Reading an antibody interface on Snakin-2

An arginine projects from a helix of Snakin-2, a small cysteine-rich plant peptide, amid more arginines, lysines and a few small residues. This positively charged surface is the site for an antibody Fv.

The target sequence: MQVNSNQAASYVPGNNIDCGGACHARCSLSSRPRLCKRACGSCCARCKCVPQGTSGNLDTCPCYATLTTRGGRRKCP

The starting Fv: VH: QVQLKESGPGLVQPSQTLSLTCTVSGFSLTDDSVNWVRQATGRGLEWMGGVYGRGNSFYNSALKSRLTITRDTSKSQVFLKMHSLQSEDTATYYCARFDLGDDDDEPPEHAWGQGTTVTVSS VL: DIQMTQSPASLSASLGETVTIECRASEDIFDMLAWYQQKPGKSPQLLIYNADNLATGVPSRFSGSGSGTQYSLKINSLQSEDVASYFCQHLFPFAFTFGGGTKLELK

In silico complex, binder last:
């Protein structure tokens, strides 16, 4: 049995993050998965980090935790 | 209103370095990316690279060895420098803003310059 | 870089026909796909964003579909003003590469 390389990459923070795999994992329980994946992708591209799990763990990615939309709402799921 | 305008020489000789300027208005370079795209006559669009609001530049892997994209945020200008020009670099060069559209509440605001034609010939 | 493969490269069709243009990404782009129309001598114009959303002012005879790595642009009831070149582009960060384009002509 092989671990999906995209999911494995989501657990390796830093310069070589696989944003596609990480955001797929982060958004897997979202009620709005297309919106979640787009927002996550933008945030991952800017921060090079996505918190593990489907929610929480924002302290592991301070940049991700702080990005806001044009309207001031938290941008990153 | 968002506007982008390219400027630079129209004729360059082989092996020389191309230098182009994109002057923007209607948005801050610290908020959005600016990208360079070129199109040879009768051919498709080629994304060359861009600079994001945080100042990071990213390049098409095929061009990155000879391409540098920088900016001066205080002048609202983005620069393209590409060395070792050849005849296949003859193209119309555009600068463009590509809004990622990742906010559910706002449709994307893409904008393109009018383009500047660069001919590489002796 | 994510490669975008667009087909066909050229297409001839009659007024009133429905045409479809395909675009395939080498990796999942999570629906972050745009379609552009370009007429000779002009900058590209956005038609579709996020795979299936019409840009402002675009006629409803244009539609987009797809997900993952496979996407399509459909033009229903072809009009003479639809003669143009069409390009797909992915917007999944950071390389925003284009498909090779499709030149649409009337028969």
């Amino acid at each position: 049995m092989q671990v999906n390389s995209n999911q494995a990459a989501s657990y390796v923070p830093g310069n070589n993050i696989d944003c596609g795999g990480a955001c797929h994992a982060r958004c897997s329980l979202s009620s709005r998965p297309r919106l979640c994946k787009r927002a996550c992708g933008s945030c991952c591209a800017r921060c090079k980090c996505v918190p593990q799990g489907t929610s929480g763990n924002l302290d592991t990615c301070p940049c991700y935790a702080t990005l806001t939309t044009r309207g001031g709402r938290r941008k990153c799921p | 209103q968002v506007q982008l305008k390219e400027s630079g020489p129209g004729l360059v000789q082989p092996s020389q370095t191309l230098s182009l300027t994109c002057t923007v208005s209607g948005f801050s370079l610290t908020d959005d990316s600016v990208n360079w795209v070129r199109q040879a006559t009768g051919r498709g669009l080629e994304w060359m690279g861009g600079v994001y609001g945080r100042g990071n530049s990213f390049y098409n892997s095929a061009l990155k060895s000879r391409l540098t994209i920088t900016r001066d945020t205080s002048k609202s200008q983005v620069f393209l420098k590409m060395h070792s020009l050849q005849s296949e670099d003859t193209a119309t060069y555009y600068c463009a803003r590509f809004d990622l559209g990742d906010d559910d509440d706002e449709p994307p605001e893409h904008a393109w310059g009018q383009g500047t034609t660069v001919t590489v010939s002796s | 870089d994510i490669q975008m493969t667009q087909s066909p490269a050229s297409l001839s069709a009659s007024l009133g026909e429905t045409v479809t243009i395909e675009c395939r990404a080498s990796e999942d782009i999570f629906d972050m796909l745009a379609w552009y129309q370009q007429k000779p001598g002009k900058s590209p114009q956005l038609l579709i964003y996020n795979a299936d959303n019409l840009a402002t002012g675009v006629p409803s005879r244009f539609s987009g579909s797809g997900s993952g790595t496979q996407y399509s642009l459909k033009i229903n009831s072809l009009q003479s003003e639809d003669v143009a070149s069409y390009f797909c582009q992915h917007l999944f960060p950071f390389a925003f590469t284009f498909g090779g384009g499709t030149k649409l002509e009337l028969k």

All structures here are modeled, so every effect on binding is a prediction, not a measurement. Numbering runs sequentially along each chain, without an antibody numbering scheme, and residues with no chain label belong to the target.

That arginine is R38, which initially lies against light-chain M32 and N50. Light-chain D31 and D52 pair with R34, while the acidic CDR-H3 loop reaches R70, R73 and K75. Each mutant is built on and compared with the best design so far, the incumbent.

Q: What does light-chain M32D + N50V do?

A: The pair is predicted to weaken binding greatly. Both original residues rest against R38, and the mutant has no reliable pose. Aspartate may be a poor substitute for methionine along arginine's hydrocarbon stem, and valine lacks asparagine's polar amide, but either swap could be responsible.

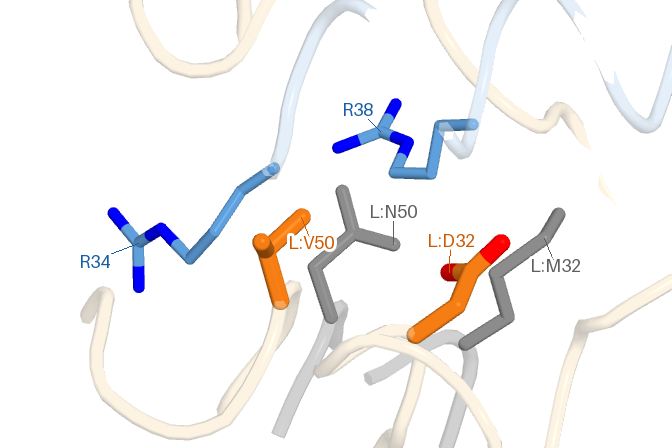
Light-chain M32D + N50V near R34 and R38, with old side chains gray, new ones orange and target residues blue. Throughout, dashed lines are the polar contacts of just the one model drawn; only those that persist from model to model count as bonds in the text.

Q: How does heavy-chain D99N + D103E fare?

A: It scores level with the incumbent. Neutralizing heavy-chain 99 removes a salt bridge to R70, but heavy-chain E109 forms one. The longer acid at heavy-chain 103 leaves T69 and K75 for R73. With so many charges nearby, partners seem able to trade places.

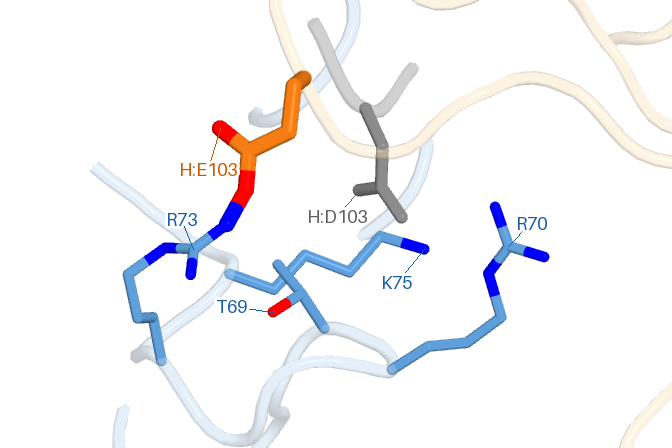
Heavy-chain D103E with T69, R70, R73 and K75.

Q: What about light-chain F30L + D31V in CDR-L1?

A: Predicted binding is essentially unchanged. The leucine keeps phenylalanine's contact with G20 and adds C23 and K37, while the valine touches R34 without aspartate's salt bridge. The pose shifts, and new contacts, including a backbone hydrogen bond from light-chain G66 to R34, may compensate.

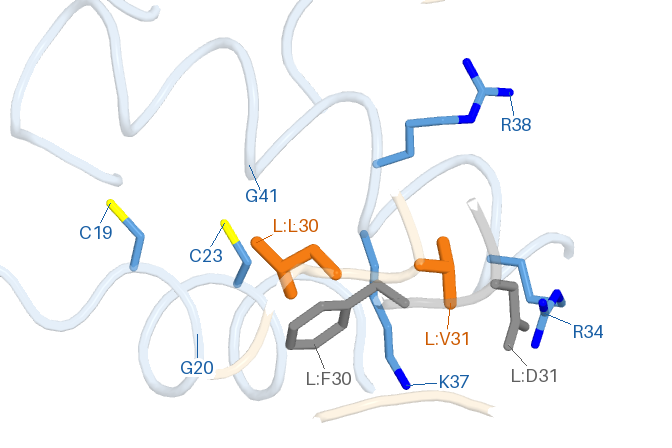
Light-chain F30L + D31V near G20, C23, R34 and K37.

Q: What follows from heavy-chain D104S in CDR-H3?

A: This swap is predicted to strengthen binding, and its mutant becomes the incumbent. The aspartate lay against hydrophobic L35, a poor partner for a charge. The serine instead makes a backbone hydrogen bond to R38, and salt bridges appear from heavy-chain D105 to R38 and heavy-chain D32 to R70. A small neutral residue plausibly lets the loop settle where its other acids find partners.

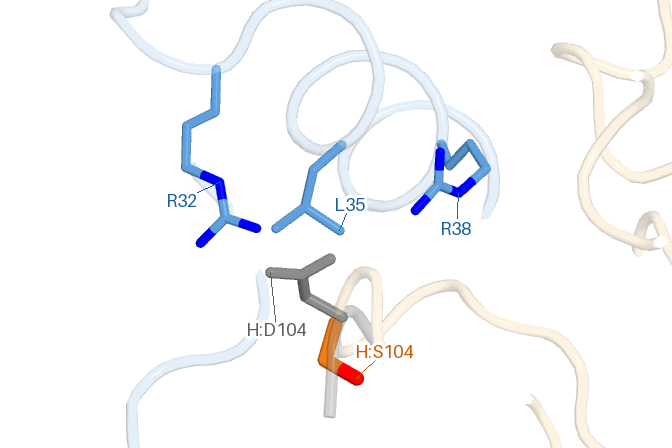
Heavy-chain D104S with R32, L35 and R38.

Q: What happens with heavy-chain G101P in the same loop?

A: The mutant is predicted to bind far worse. Glycine's backbone hydrogen bond to R38 disappears, leaving proline only grazing R38 and S42. Salt bridges from heavy-chain D102 to R46 and heavy-chain D103 to K75 also go. Proline's ring restricts the backbone and probably disturbs this whole stretch.

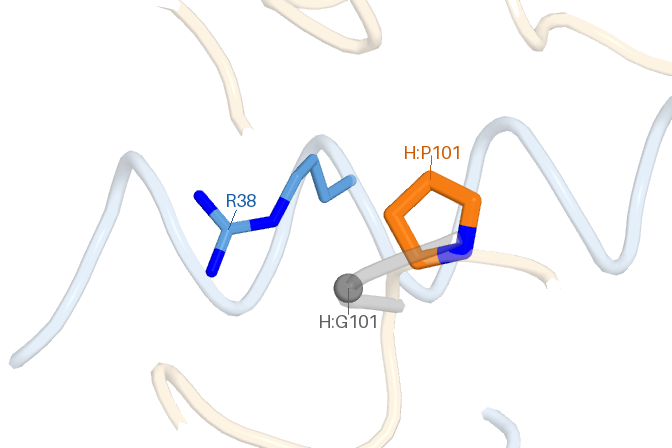
Heavy-chain G101P beside R38.

Q: How does heavy-chain Y52E + light-chain F92L compare?

A: It scores above the incumbent and replaces it. Heavy-chain 52, in CDR-H2, has no consistent target contact either way. In CDR-L3, the leucine keeps A45 and gives up G41, while light-chain M32 reaches S42 and light-chain P93 reaches R46. A smaller side chain may let its neighbors approach the helix, though the added negative charge could also contribute.

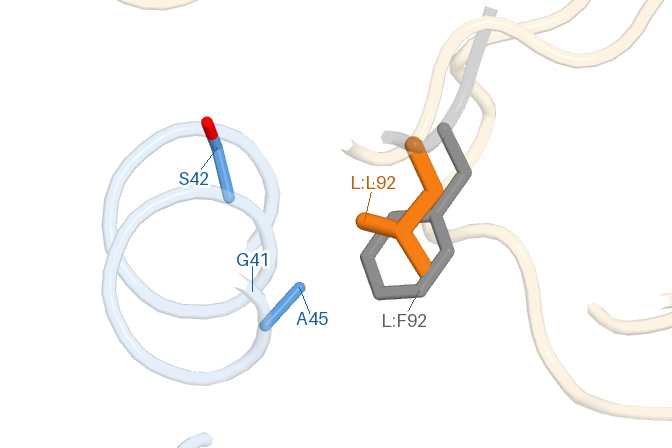
Light-chain F92L with G41, S42 and A45.

Q: What is the effect of heavy-chain D32E + G101W?

A: The pair is expected to make little difference. The glutamate preserves aspartate's salt bridge to R70. The glycine only brushes R38 in this incumbent, whereas tryptophan lies against R70; light-chain M32 loses S42. Bulk evidently can fit at heavy-chain 101, suggesting that proline's trouble lies in the backbone.

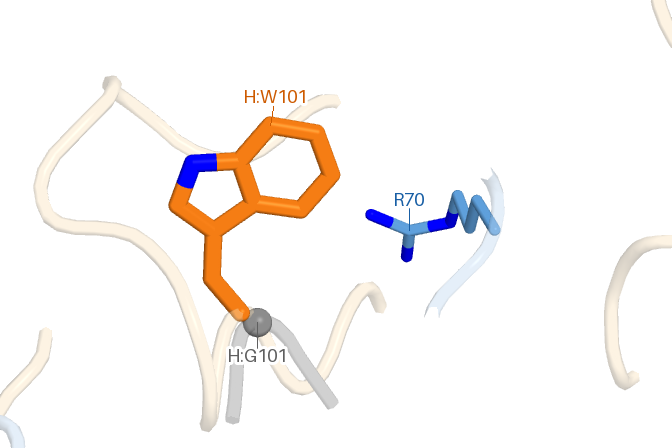
Heavy-chain G101W beside R70.

Q: Where does heavy-chain R97Y + light-chain D31W land?

A: It scores about even with the incumbent. The tyrosine replaces a like-charge approach to R70 with a hydrogen bond. The tryptophan gives up a salt bridge to R34 but lies against R34 and K37. Gains and losses may cancel, and again the acid at light-chain 31 looks replaceable.

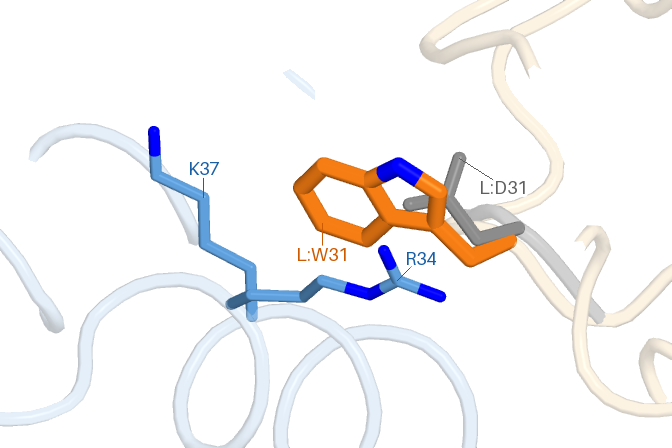
Light-chain D31W with R34 and K37.

Q: What comes of heavy-chain D103T + light-chain N50D?

A: Together they are expected to hurt badly. The threonine loses aspartate's contact with T69 and only skims other residues. In CDR-L2, the new aspartate forms a salt bridge with R38, but asparagine's backbone hydrogen bond to R34 is gone. The pose shifts, and heavy-chain D102 loses S42. Whichever swap is responsible, an added salt bridge does not guarantee a better interface.

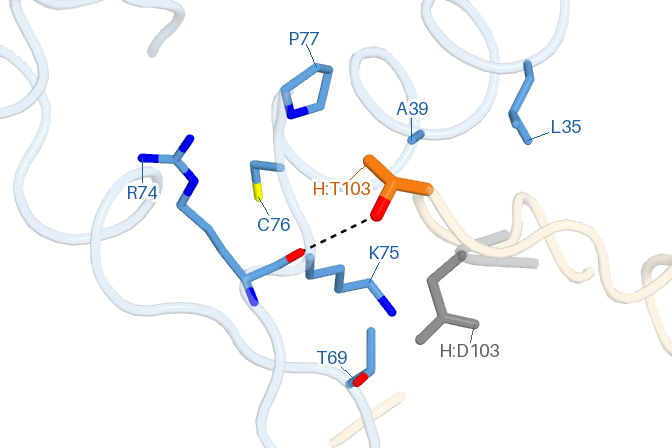
Heavy-chain D103T near L35, A39, T69, R74 and K75.

Q: What does light-chain F30Y do?

A: It is predicted to weaken binding sharply. Phenylalanine covers C19, G20 and G41, and with tyrosine no dependable pose emerges. The extra hydroxyl may lack room or a hydrogen-bond partner on this shallow, largely nonpolar patch.

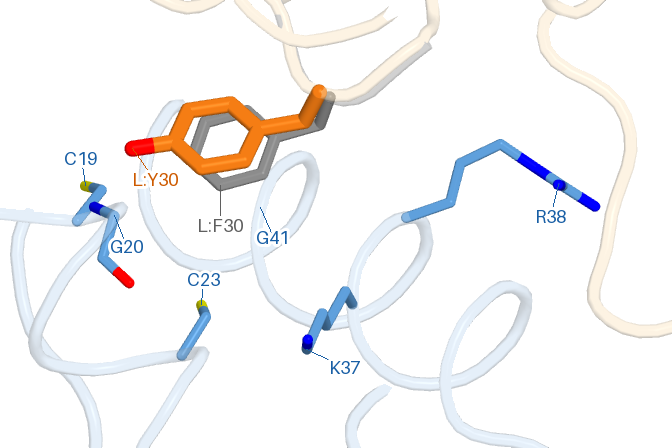
Light-chain F30Y, laid onto the incumbent's pose, near C19, G20 and G41.

Q: How does light-chain F30L + D52S turn out?

A: It scores far below the incumbent. The original residues cover the glycine patch and form a salt bridge with R34, respectively; the mutant cannot be placed with confidence. Since light-chain F30L was tolerated earlier, suspicion falls on the lost acid, although that leucine had a different background and companion swap.

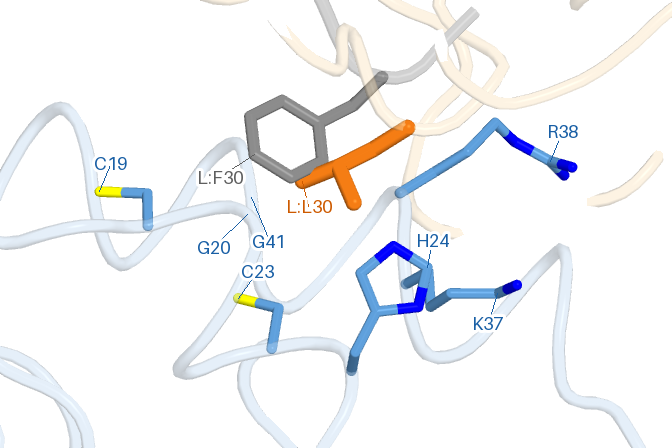
Light-chain F30L near C19, G20, C23 and G41.

Q: What happens with light-chain M32R?

A: The mutant is predicted to bind about as well as the incumbent. Like methionine, the arginine lies along R38, and it hydrogen-bonds to S42, which heavy-chain D102 relinquishes. A long side chain may matter more here than its charge.

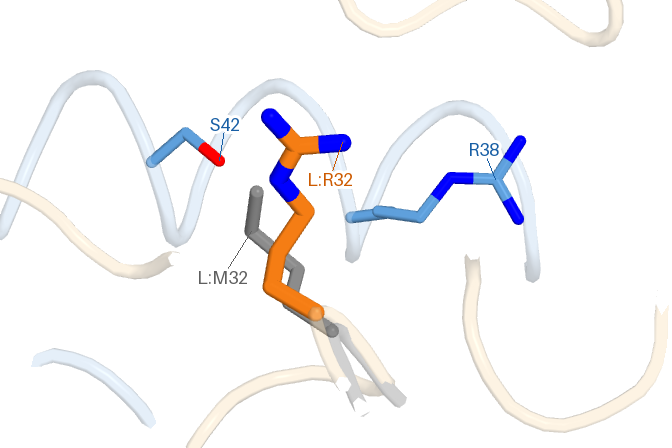
Light-chain M32R with R38 and S42.

Q: And light-chain L92D in CDR-L3?

A: This swap is expected to hurt severely. Leucine sits against A45, which aspartate hardly reaches. Heavy-chain contacts with S42, T69 and R70 are also lost, though heavy-chain E109 picks up R70. Alanine's methyl group offers a charge nothing, so this spot appears to need a hydrophobic partner.

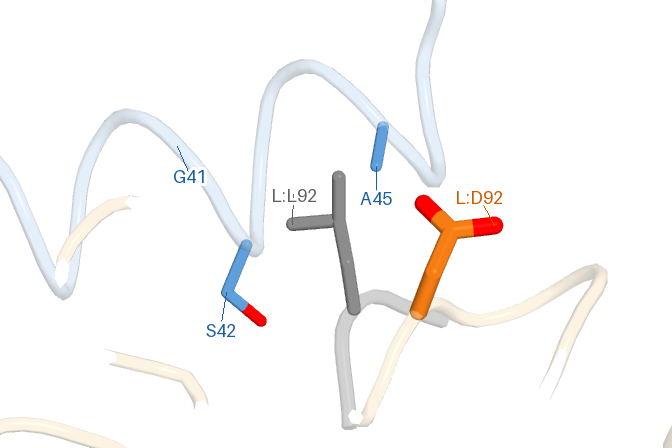
Light-chain L92D with G41, S42 and A45.

Q: What does light-chain P93F do next door?

A: The mutant is predicted to bind worse. Proline touches S42 and R46, whereas phenylalanine keeps only R46. Light-chain M32 also loses S42, and light-chain F94 loses R46. The compact, rigid proline probably shapes the loop to fit this helix.

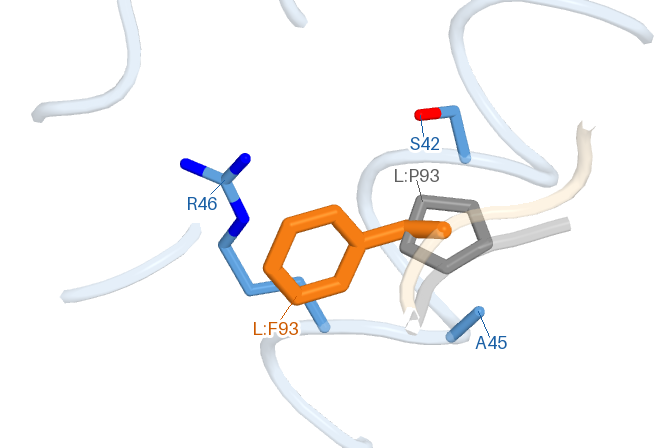
Light-chain P93F with S42, A45 and R46.

Q: How does heavy-chain E109R + light-chain F30M fare?

A: The combination is expected to help and becomes the incumbent. The flexible methionine retains C19, G20 and G41 and adds K37. Heavy-chain 109 goes from no stable contact to a like-charge approach to R70, hardly an obvious benefit. Yet R70 changes partners, leaving heavy-chain D99 and R97 for a salt bridge with heavy-chain D103 and a backbone hydrogen bond with heavy-chain D31. The improvement cannot be assigned to either swap alone.

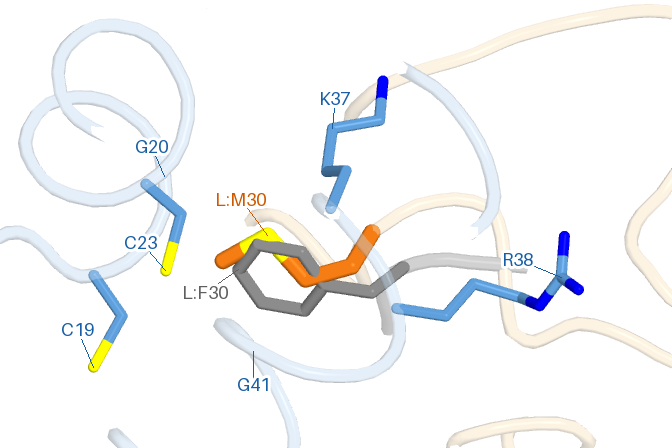
Light-chain F30M with C19, G20, K37 and G41.

Q: What results from heavy-chain D102E + light-chain M32R?

A: The pair is predicted to weaken binding. The glutamate keeps the hydrogen bond to S42 and the salt bridge to K75, and adds one to R46, but fits less closely against S42 and K75. The arginine, like methionine, touches R38. Meanwhile heavy-chain G101 loses its hydrogen bond to R38, and heavy-chain D103 its salt bridge to R70. Light-chain M32R alone was neutral on the previous incumbent, so the longer acid may be displacing the loop.

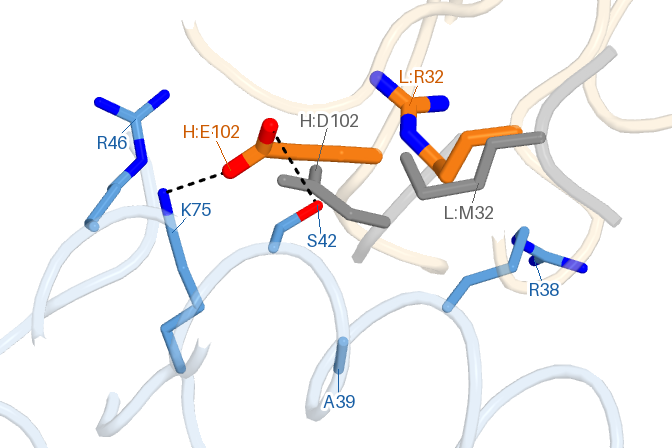
Heavy-chain D102E + light-chain M32R near R38, S42, R46 and K75.

Q: Where does heavy-chain R54Y + light-chain P93M land?

A: It scores below the incumbent. In CDR-H2, tyrosine hydrogen-bonds to the backbone of T68, which arginine only grazes. The methionine keeps proline's S42 contact but trades A45 for R46, and heavy-chain D31 loses its hydrogen bond to R70. The result fits a preference for proline without isolating it.

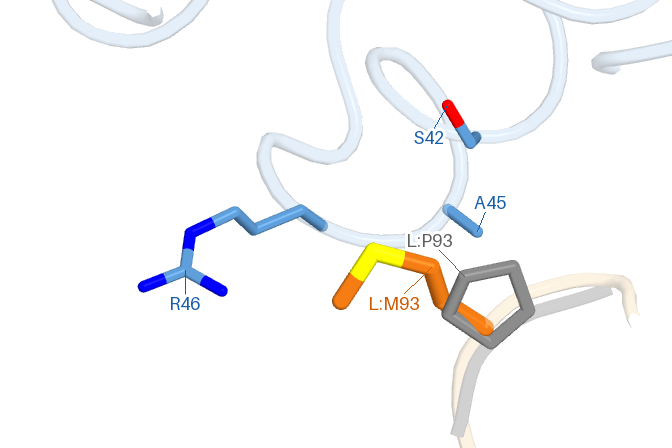
Light-chain P93M with S42, A45 and R46.

The best design overall carries heavy-chain Y52E + D104S + E109R and light-chain F30M + F92L. It is predicted to bind far better than the start, with a confidently modeled interface.

Its sequence: VH: QVQLKESGPGLVQPSQTLSLTCTVSGFSLTDDSVNWVRQATGRGLEWMGGVEGRGNSFYNSALKSRLTITRDTSKSQVFLKMHSLQSEDTATYYCARFDLGDDSDEPPRHAWGQGTTVTVSS VL: DIQMTQSPASLSASLGETVTIECRASEDIMDMLAWYQQKPGKSPQLLIYNADNLATGVPSRFSGSGSGTQYSLKINSLQSEDVASYFCQHLLPFAFTFGGGTKLELK

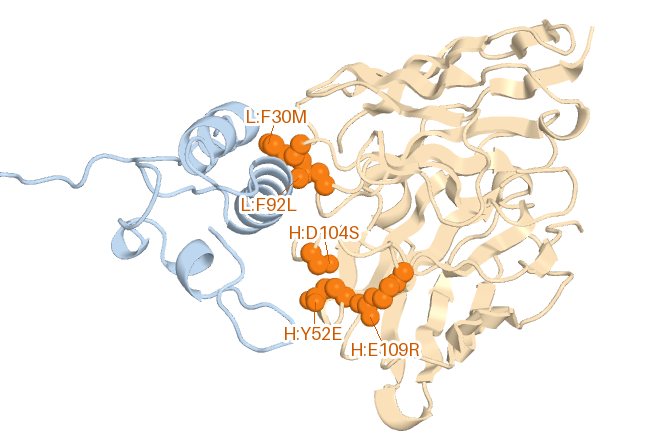
The final complex, with the target pale blue, the binder pale orange and side chains that differ from the start as orange spheres.

On this target, the predictions favor surrounding R38 with mixed chemistry: backbone hydrogen bonds from heavy-chain G101 and a small, neutral heavy-chain S104, an acid at heavy-chain 105, and a long side chain at light-chain 32. They also favor keeping light-chain N50 and D52 beside R34, though neither was changed alone.

The small residues on the helices call for nonpolar partners: methionine or phenylalanine at light-chain 30 over C19, G20 and G41, leucine at light-chain 92 against A45, and proline at light-chain 93. The basic loops suit acids, with heavy-chain D32 and D103 at R70, and the short heavy-chain D102 linking S42 and K75.

The models disfavor proline at heavy-chain 101, tyrosine at light-chain 30, aspartate at light-chain 92 and bulky replacements for light-chain P93. Although Snakin-2 is strongly positive, the predictions favor acids that meet its charges without disturbing the loops, and uncharged side chains against its nonpolar patches.